The binding site on the target, a phage tail assembly chaperone protein (E, 41 or 14) from Pseudomonadota, posed a problem of mixed chemistry. A helical face interleaved hydrophobic side chains with acidic ones, beside a strand and a polar loop. A binder had to cover the nonpolar patches without burying charged groups that lacked a partner. All structures and binding outcomes described here were computed by a predictive model, not measured.

Target sequence: MADEAETTSNPKIRTVPLDTPIIRGETKIESIQLRKPGGGELRGISLVQLGQLQADALHTLIPRISIPPLTKPEAMALEADDLLACGIEIGDFLLQNRRRTAAPEQ

Starting nanobody: QVQLVESGGGLVQAGGSLRLSCAASGFTNPILLMRWYRQAPGKEREWVAAIVVSLDQTYYADSVKGRFTISRDNAKNTVYLQMNSLKPEDTAVYYCNVLSRVDESTSKKYWGQGTQVTVSA

In silico complex, binder last:
């Protein structure tokens, strides 16, 4: 009835509908959720590259924050349109963090 | 009411050009991503091009790089697909797609009805 994949009630979680489902045997993953990354989950990843939607940065982060958890190969196999959709939500999380850290050295 | 209206499709000879338009209306929240897809008879729908609104960055499927250009008009919430050097294999129904925010944490995809592009040999 309802399209549960396109709705979330938690501002720290974003739902990304996939145009190309991820196939796991007989199961199709037609959407994923992305959690707002914590500082530890950003370890080893350039925030500039994430903000610029660079594939390498996105491929590294998505397995750490996706629900269900994607493997690295699955994240790397995301079609470009779906990868960009994920990147948009990740970038939006970074803007939220940027507001909180916009004046940290004052 | 959210609407996506494609236009500009038609019949063109190989090597020719067409410019598709997609007018987006009724969006009260930010548009995040504007995209073009196509579906040829008997084939699965495939992604063609995207523009990330906040970055004004464009992306293309390998099959259309160098021939197609996606662009947008900020003032009119309209996305375009300039298609040059058209080939018969570009024949398809072309769909506009928009990813838009619907509340502070939720986004939704919207699809147009499609416009037919036919490229004759």
């Amino acid at each position: 009835m309802a399209d549960e994949a396109e709705t979330t009630s938690n501002p720290k979680i974003r739902t990304v509908p996939l145009d190309t489902p991820i196939i796991r045997g007989e199961t199709k993953i037609e959407s994923i959720q992305l959690r707002k990354p914590g500082g530890g989950e950003l370890r080893g990843i350039s925030l500039v590259q994430l903000g610029q939607l660079q594939a390498d940065a996105l491929h590294t982060l998505i397995p750490r924050i996706s629900i269900p958890p994607l493997t690295k190969p699955e994240a790397m196999a995301l079609e470009a349109d779906d990868l960009l959709a994920c990147g948009i939500e990740i970038g939006d999380f970074l803007l939220q963090n940027r507001r909180r850290t916009a004046a940290p050295e004052q | 009411q959210v609407q996506l209206v494609e236009s500009g499709g038609g019949l063109v000879q190989a090597g020719g050009s067409l410019r598709l338009s997609c007018a987006a209306s009724g969006f009260t929240n930010p548009i995040l991503l504007m995209r073009w897809y196509r579906q040829a008879p008997g084939k699965e729908r495939e992604w063609v091009a995207a523009i990330v609104v906040s970055l004004d960055q464009t992306y293309y499927a390998d099959s259309v790089k160098g021939r197609f250009t996606i662009s947008r008009d900020n003032a009119k919430n309209t996305v375009y697909l300039q298609m040059n050097s058209l080939k018969p294999e570009d024949t398809a129904v072309y769909y506009c797609n928009v990813l838009s925010r619907v509340d502070e944490s939720t986004s939704k995809k919207y699809w147009g009805q499609g416009t037919q592009v036919t490229v004759s040999a």

Residues were numbered sequentially along each chain, without an antibody numbering scheme. In the starting model, the binder's framework residues Tyr37 and Trp47 met the target's Asp81, its CDR1 and CDR2 loops lay against the target's Leu53, Leu84 and Ile88, and CDR3 made mostly polar contacts. Each round mutated the parent sequence, the best design up to that point.

## Round 1: V52Y and R101Y

For the binder carrying V52Y and R101Y, predicted association was strongly disfavored relative to the parent sequence. In CDR2, Val52 had packed against the target's Leu53 and Ile88. In CDR3, Arg101 had formed salt bridges with the target's Glu89 and Asp92, despite lying near its Arg14. The mutant could not be placed reliably, so crowding at position 52 and lost charge pairing both remained possible causes.

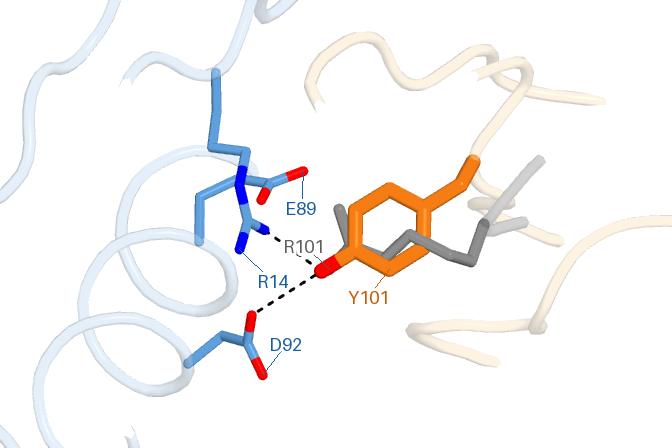
R101Y near the target's Arg14, Glu89 and Asp92, with the old side chain gray, the new one orange and target residues blue. The close-ups each come from a single predicted structure, whose polar contacts are dashed; the discussion ignores those that don't recur across predictions.

## Round 2: L32D, L99V and E104Q

With L32D, L99V and E104Q, predicted affinity held. Aspartate at CDR1 position 32 only grazed the target's Ile88, against which leucine had packed. In CDR3, Gln104 lost a backbone hydrogen bond to the target's Arg14, and neither residue at position 99 made a persistent contact. The lost contacts appeared dispensable in this combination, but the parent sequence was retained.

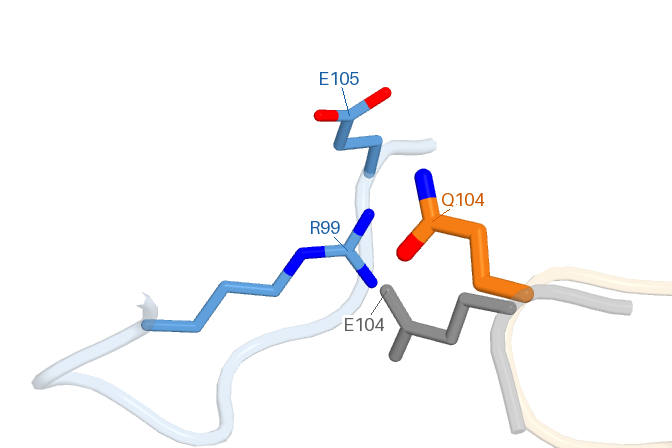
E104Q with the target's Arg99 and Glu105, the old binder superimposed on the new pose.

## Round 3: L99Y

L99Y gave what was probably a better binder in the model, and it became the parent sequence. Whereas leucine had made no lasting contact, tyrosine packed against the target's Ala85 and hydrogen-bonded to Glu89. Its hydroxyl-tipped ring plausibly suited a small nonpolar patch bordered by a carboxylate. The binder's Leu33 also gained contact with the target's Leu84.

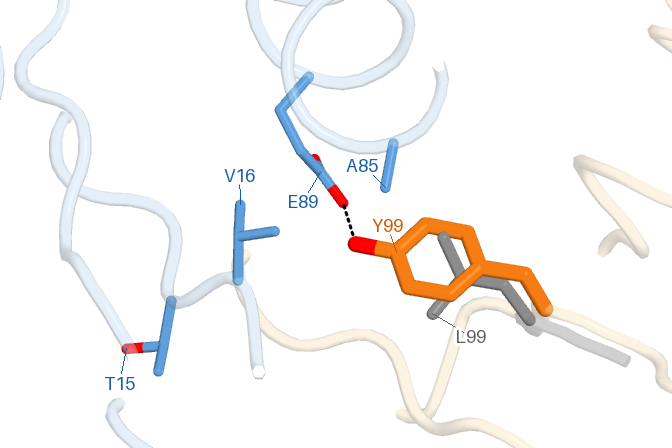
L99Y with the target's Thr15, Val16, Ala85 and Glu89.

## Round 4: Q57F and Y59L

The CDR2 mutations Q57F and Y59L seemed to diminish predicted affinity and were discarded. Phe57 packed against the target's Leu53, where glutamine had only brushed Gln52. Leu59, however, largely gave up the contact that tyrosine had made with the target's Leu84, a loss that may have outweighed the gain.

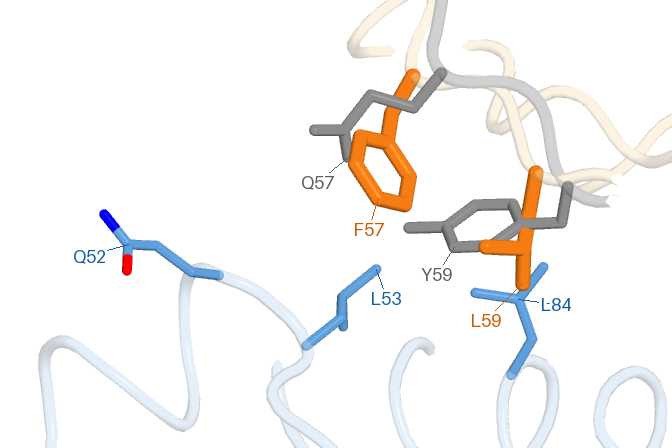
Y59L and Q57F with the target's Gln52, Leu53 and Leu84.

## Round 5: E104G

For the binder carrying E104G, modelled association was on par with the parent sequence, which was kept. The backbone hydrogen bond to the target's Arg14 faded to a glancing contact, suggesting that neither this bond nor the glutamate side chain contributed much.

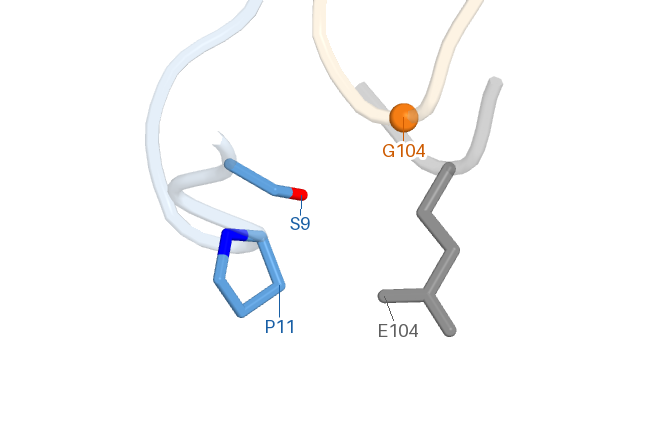
E104G with the target's Ser9 and Pro11.

## Round 6: Y99L, S105G and S107N

As a result of Y99L, S105G and S107N, all in CDR3, predicted affinity decreased, and none was kept. Leu99 lost the contacts with the target's Ala85 and Glu89, while Gly105 lost serine's packing on Ser9 and hydrogen bond to the Asn10 backbone. Asn107 preserved a hydrogen bond to Glu89. The binder's Leu33 and Glu104 also shed contacts. Undoing round 3 probably contributed, although the other mutations were not isolated.

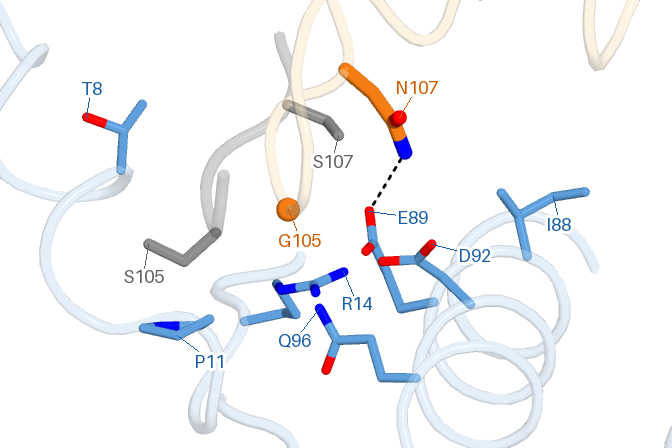
S105G and S107N with target residues including Arg14, Ile88, Glu89 and Asp92.

## Round 7: E104R

E104R was probably a neutral change for predicted binding and was not adopted. The backbone hydrogen bond to the target's Arg14 survived the charge reversal, as might be expected of a bond that needed no particular side chain.

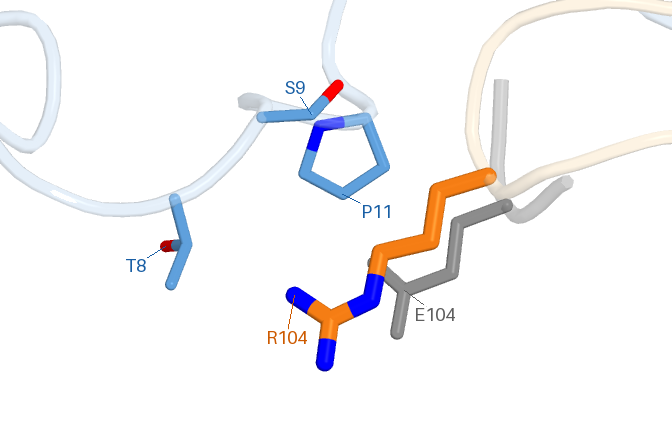
E104R with the target's Thr8, Ser9 and Pro11.

## Round 8: Y59F and D103L

Y59F and D103L seemed to leave computed affinity intact, and the parent sequence stood. Phe59 kept the packing on the target's Leu84 and reached Leu53, so the tyrosine hydroxyl appeared unnecessary. The binder's Gln57 gained a hydrogen bond to the target's Gln52 backbone. In CDR3, Leu103 lost only a marginal contact with the target's Ser9.

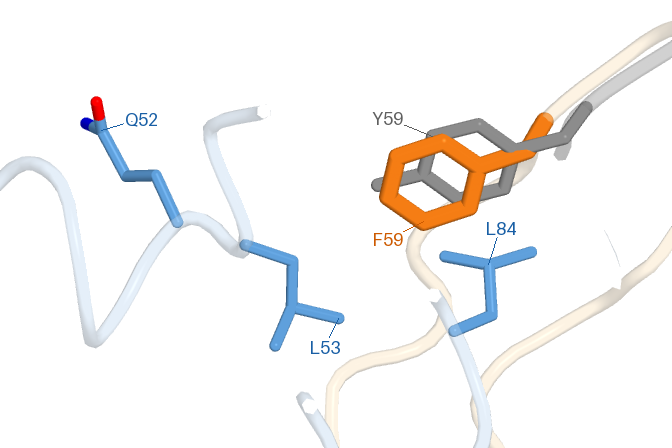
Y59F with the target's Gln52, Leu53 and Leu84.

## Round 9: Y59L

For the binder carrying Y59L alone, predicted association was disfavored, and tyrosine was retained. Leucine still packed against the target's Leu84, but the binder's Tyr37 lost its packing on Asp81. Together with rounds 4 and 8, this suggested that a broad aromatic ring seated the binder better than a branched aliphatic side chain.

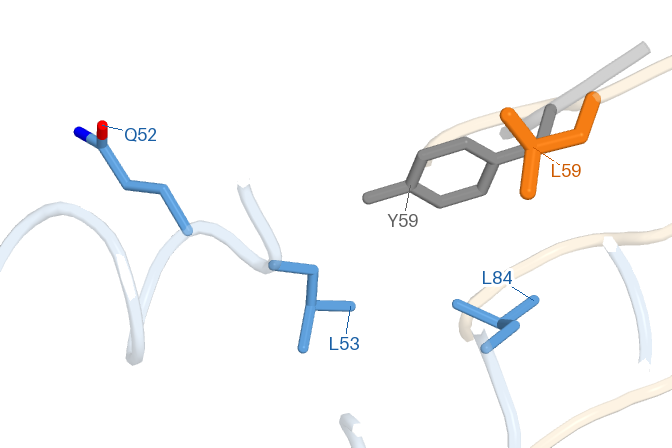
Y59L with the target's Gln52, Leu53 and Leu84.

## Round 10: L55I, Y99N and D103T

After L55I, Y99N and D103T, predicted affinity held, and the parent sequence was unchanged. In CDR2, Ile55 kept contact with the target's Leu53 and added Gln52, while Thr103 made no stable contact. Asn99 exchanged tyrosine's contacts with the target's Ala85 and Glu89 for packing on Ile88. Tyrosine therefore appeared replaceable, at least in this combination.

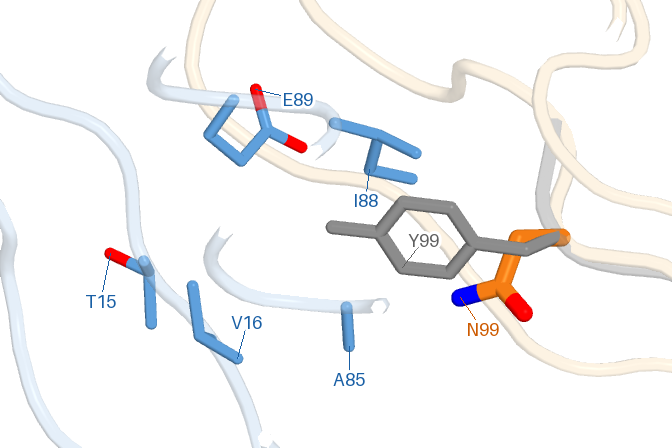
Y99N with the target's Thr15, Val16, Ala85, Ile88 and Glu89.

## Round 11: R35H and K108R

R35H and K108R were probably neutral for modelled binding and were not carried forward. His35 in CDR1 packed against the target's Asp81, which arginine had scarcely reached, while CDR3 position 108 stayed without a steady partner. The binder's Lys109 gained a salt bridge to Asp81 as Trp47 lost contact with it, so these changes may have offset one another.

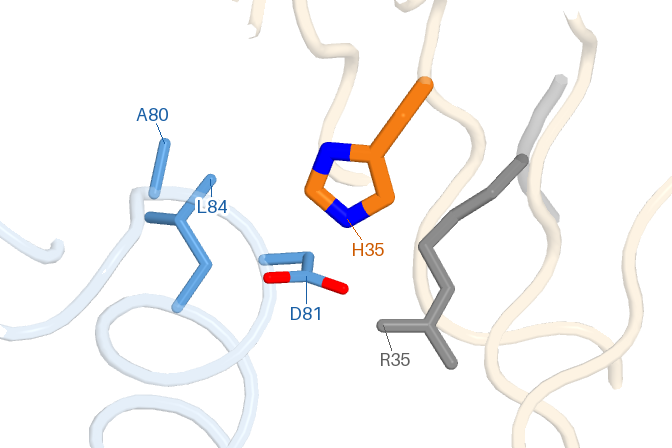
R35H with the target's Ala80, Asp81 and Leu84.

## Round 12: E104D

E104D seemed to leave predicted affinity intact and was set aside. The shorter acid kept the backbone hydrogen bond to the target's Arg14, again implying that the side chain mattered little here.

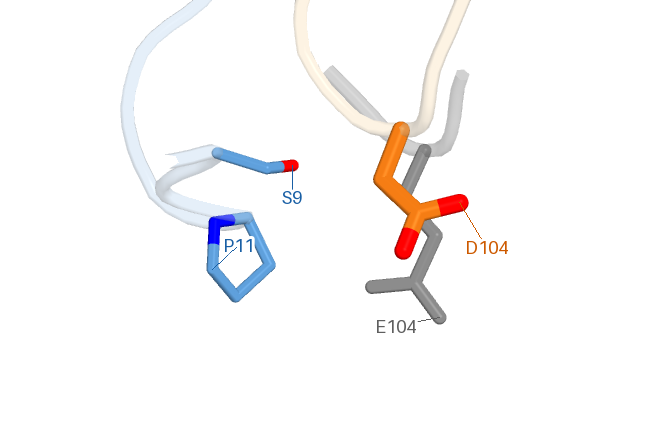
E104D with the target's Ser9 and Pro11.

## Round 13: K109M

For the binder carrying K109M in CDR3, predicted association was favored, making it the new parent sequence. Methionine gave up lysine's salt bridge to the target's Asp19 but kept the packing on Pro17, and the binder's Tyr37 gained packing on Asp19. An uncharged chain may have covered the proline at a lower cost in desolvation.

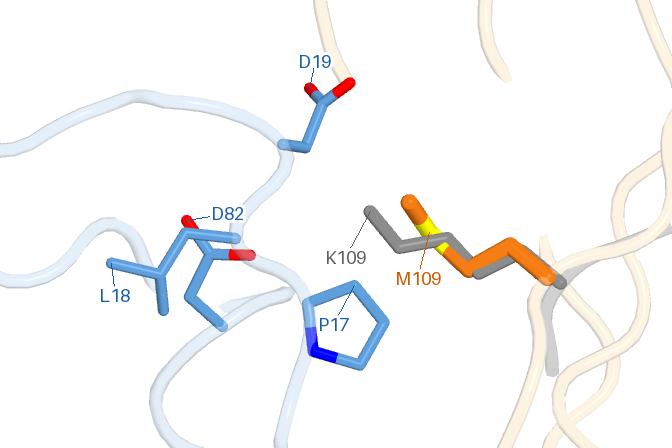
K109M with the target's Pro17, Leu18, Asp19 and Asp82.

## Round 14: E104G and S107Q

As a result of E104G and S107Q, computed affinity decreased, and the pair was rejected. Gly104 lost contact with the target's Arg14. Gln107 hydrogen-bonded to the target's Thr15 backbone but only packed against Glu89, losing serine's hydrogen bond. Because E104G had been neutral earlier, glutamine was the likelier cause in this background.

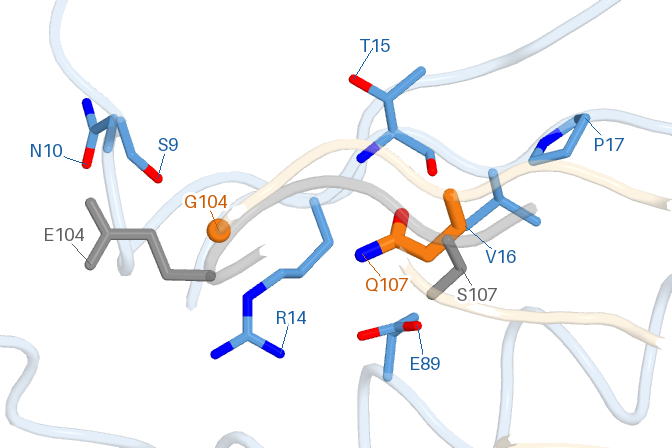
S107Q and E104G with target residues including Arg14, Thr15, Val16, Pro17 and Glu89.

## Round 15: V52M, E104G and T106I

V52M, E104G and T106I gave a probable improvement in predicted binding, and all three entered the parent sequence. In CDR3, Ile106 packed against the target's Thr15, where threonine had lacked a steady contact, and Gly104 only skimmed the nearby loop. Met52 kept the target's Ile88 but lost Leu53. The binder's Tyr99 gained packing on Glu89, while Leu33, Arg35 and Leu55 each lost a contact. The new nonpolar contact along the strand was a plausible benefit, though untested alone.

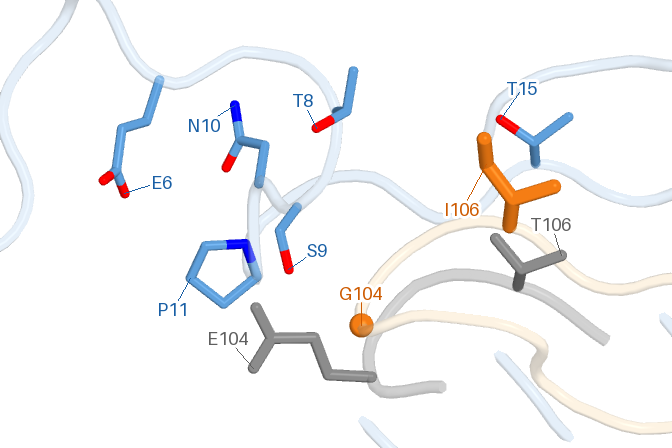
E104G and T106I with target residues including Ser9, Asn10, Pro11 and Thr15.

## Round 16: Y99L and S107Q

Y99L and S107Q seemed to enhance predicted affinity, and both were kept. Leu99 retained the target's Ala85 but relinquished Pro17 and Glu89. Like serine, Gln107 paired backbone to backbone with the target's Thr15 and hydrogen-bonded to Glu89. It additionally packed against Val16, Pro17, Ala85 and Glu89 and hydrogen-bonded to the Ala85 backbone. Each mutation had appeared in a poorer design before, so the smaller leucine may have freed room for glutamine, although the round 15 mutations could also have helped.

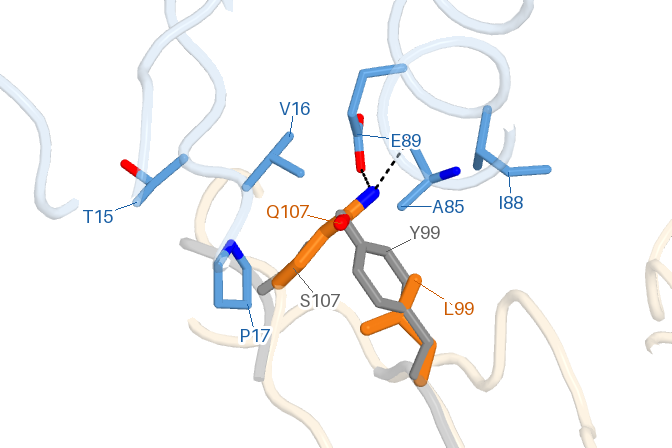
S107Q and Y99L with the target's Thr15, Val16, Pro17, Ala85, Ile88 and Glu89.

## The resulting design

The best design, from round 16, carried V52M, E104G, T106I, S107Q and K109M, with position 99 restored to leucine. It was predicted to bind far better than the starting nanobody, with a confidently modelled interface.

Final nanobody: QVQLVESGGGLVQAGGSLRLSCAASGFTNPILLMRWYRQAPGKEREWVAAIMVSLDQTYYADSVKGRFTISRDNAKNTVYLQMNSLKPEDTAVYYCNVLSRVDGSIQKMYWGQGTQVTVSA

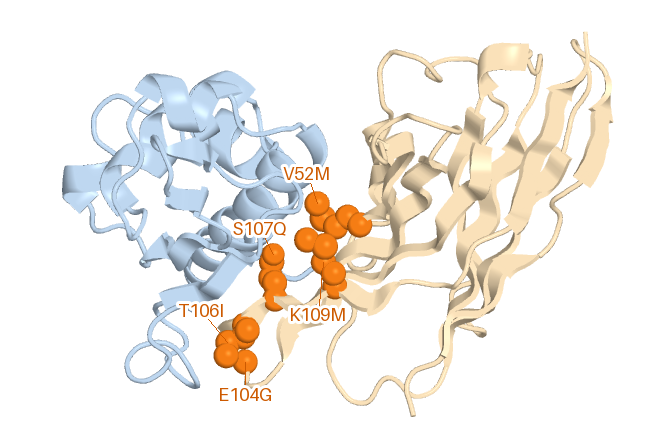
The final complex, with the target pale blue, the binder pale orange and side chains that differ from the start as orange spheres.

## What the predictions favored

On the target's helical face, the predictions favored nonpolar cover of Leu84 and Ile88 by the binder's Leu32, Leu33, Met52 and an aromatic residue at 59. The binder's Tyr37 and Trp47 met the target's Asp81, while Arg45 and Arg101 paired with Asp19 and Glu89, respectively. Along the target's strand, the preferred design offered backbone hydrogen bonds from positions 105 and 107, with hydrophobic Ile106 on Thr15 and Met109 on Pro17.

Between strand and helix, the predictions favored one long side chain able both to pack and to hydrogen-bond to the target's Glu89: either Tyr99 beside Ser107 or, in the best design, Gln107 beside Leu99. Position 104 tolerated varied chemistry. The choices to avoid were leucine at 59, the V52Y and R101Y pair and, more tentatively, Tyr99 together with Gln107.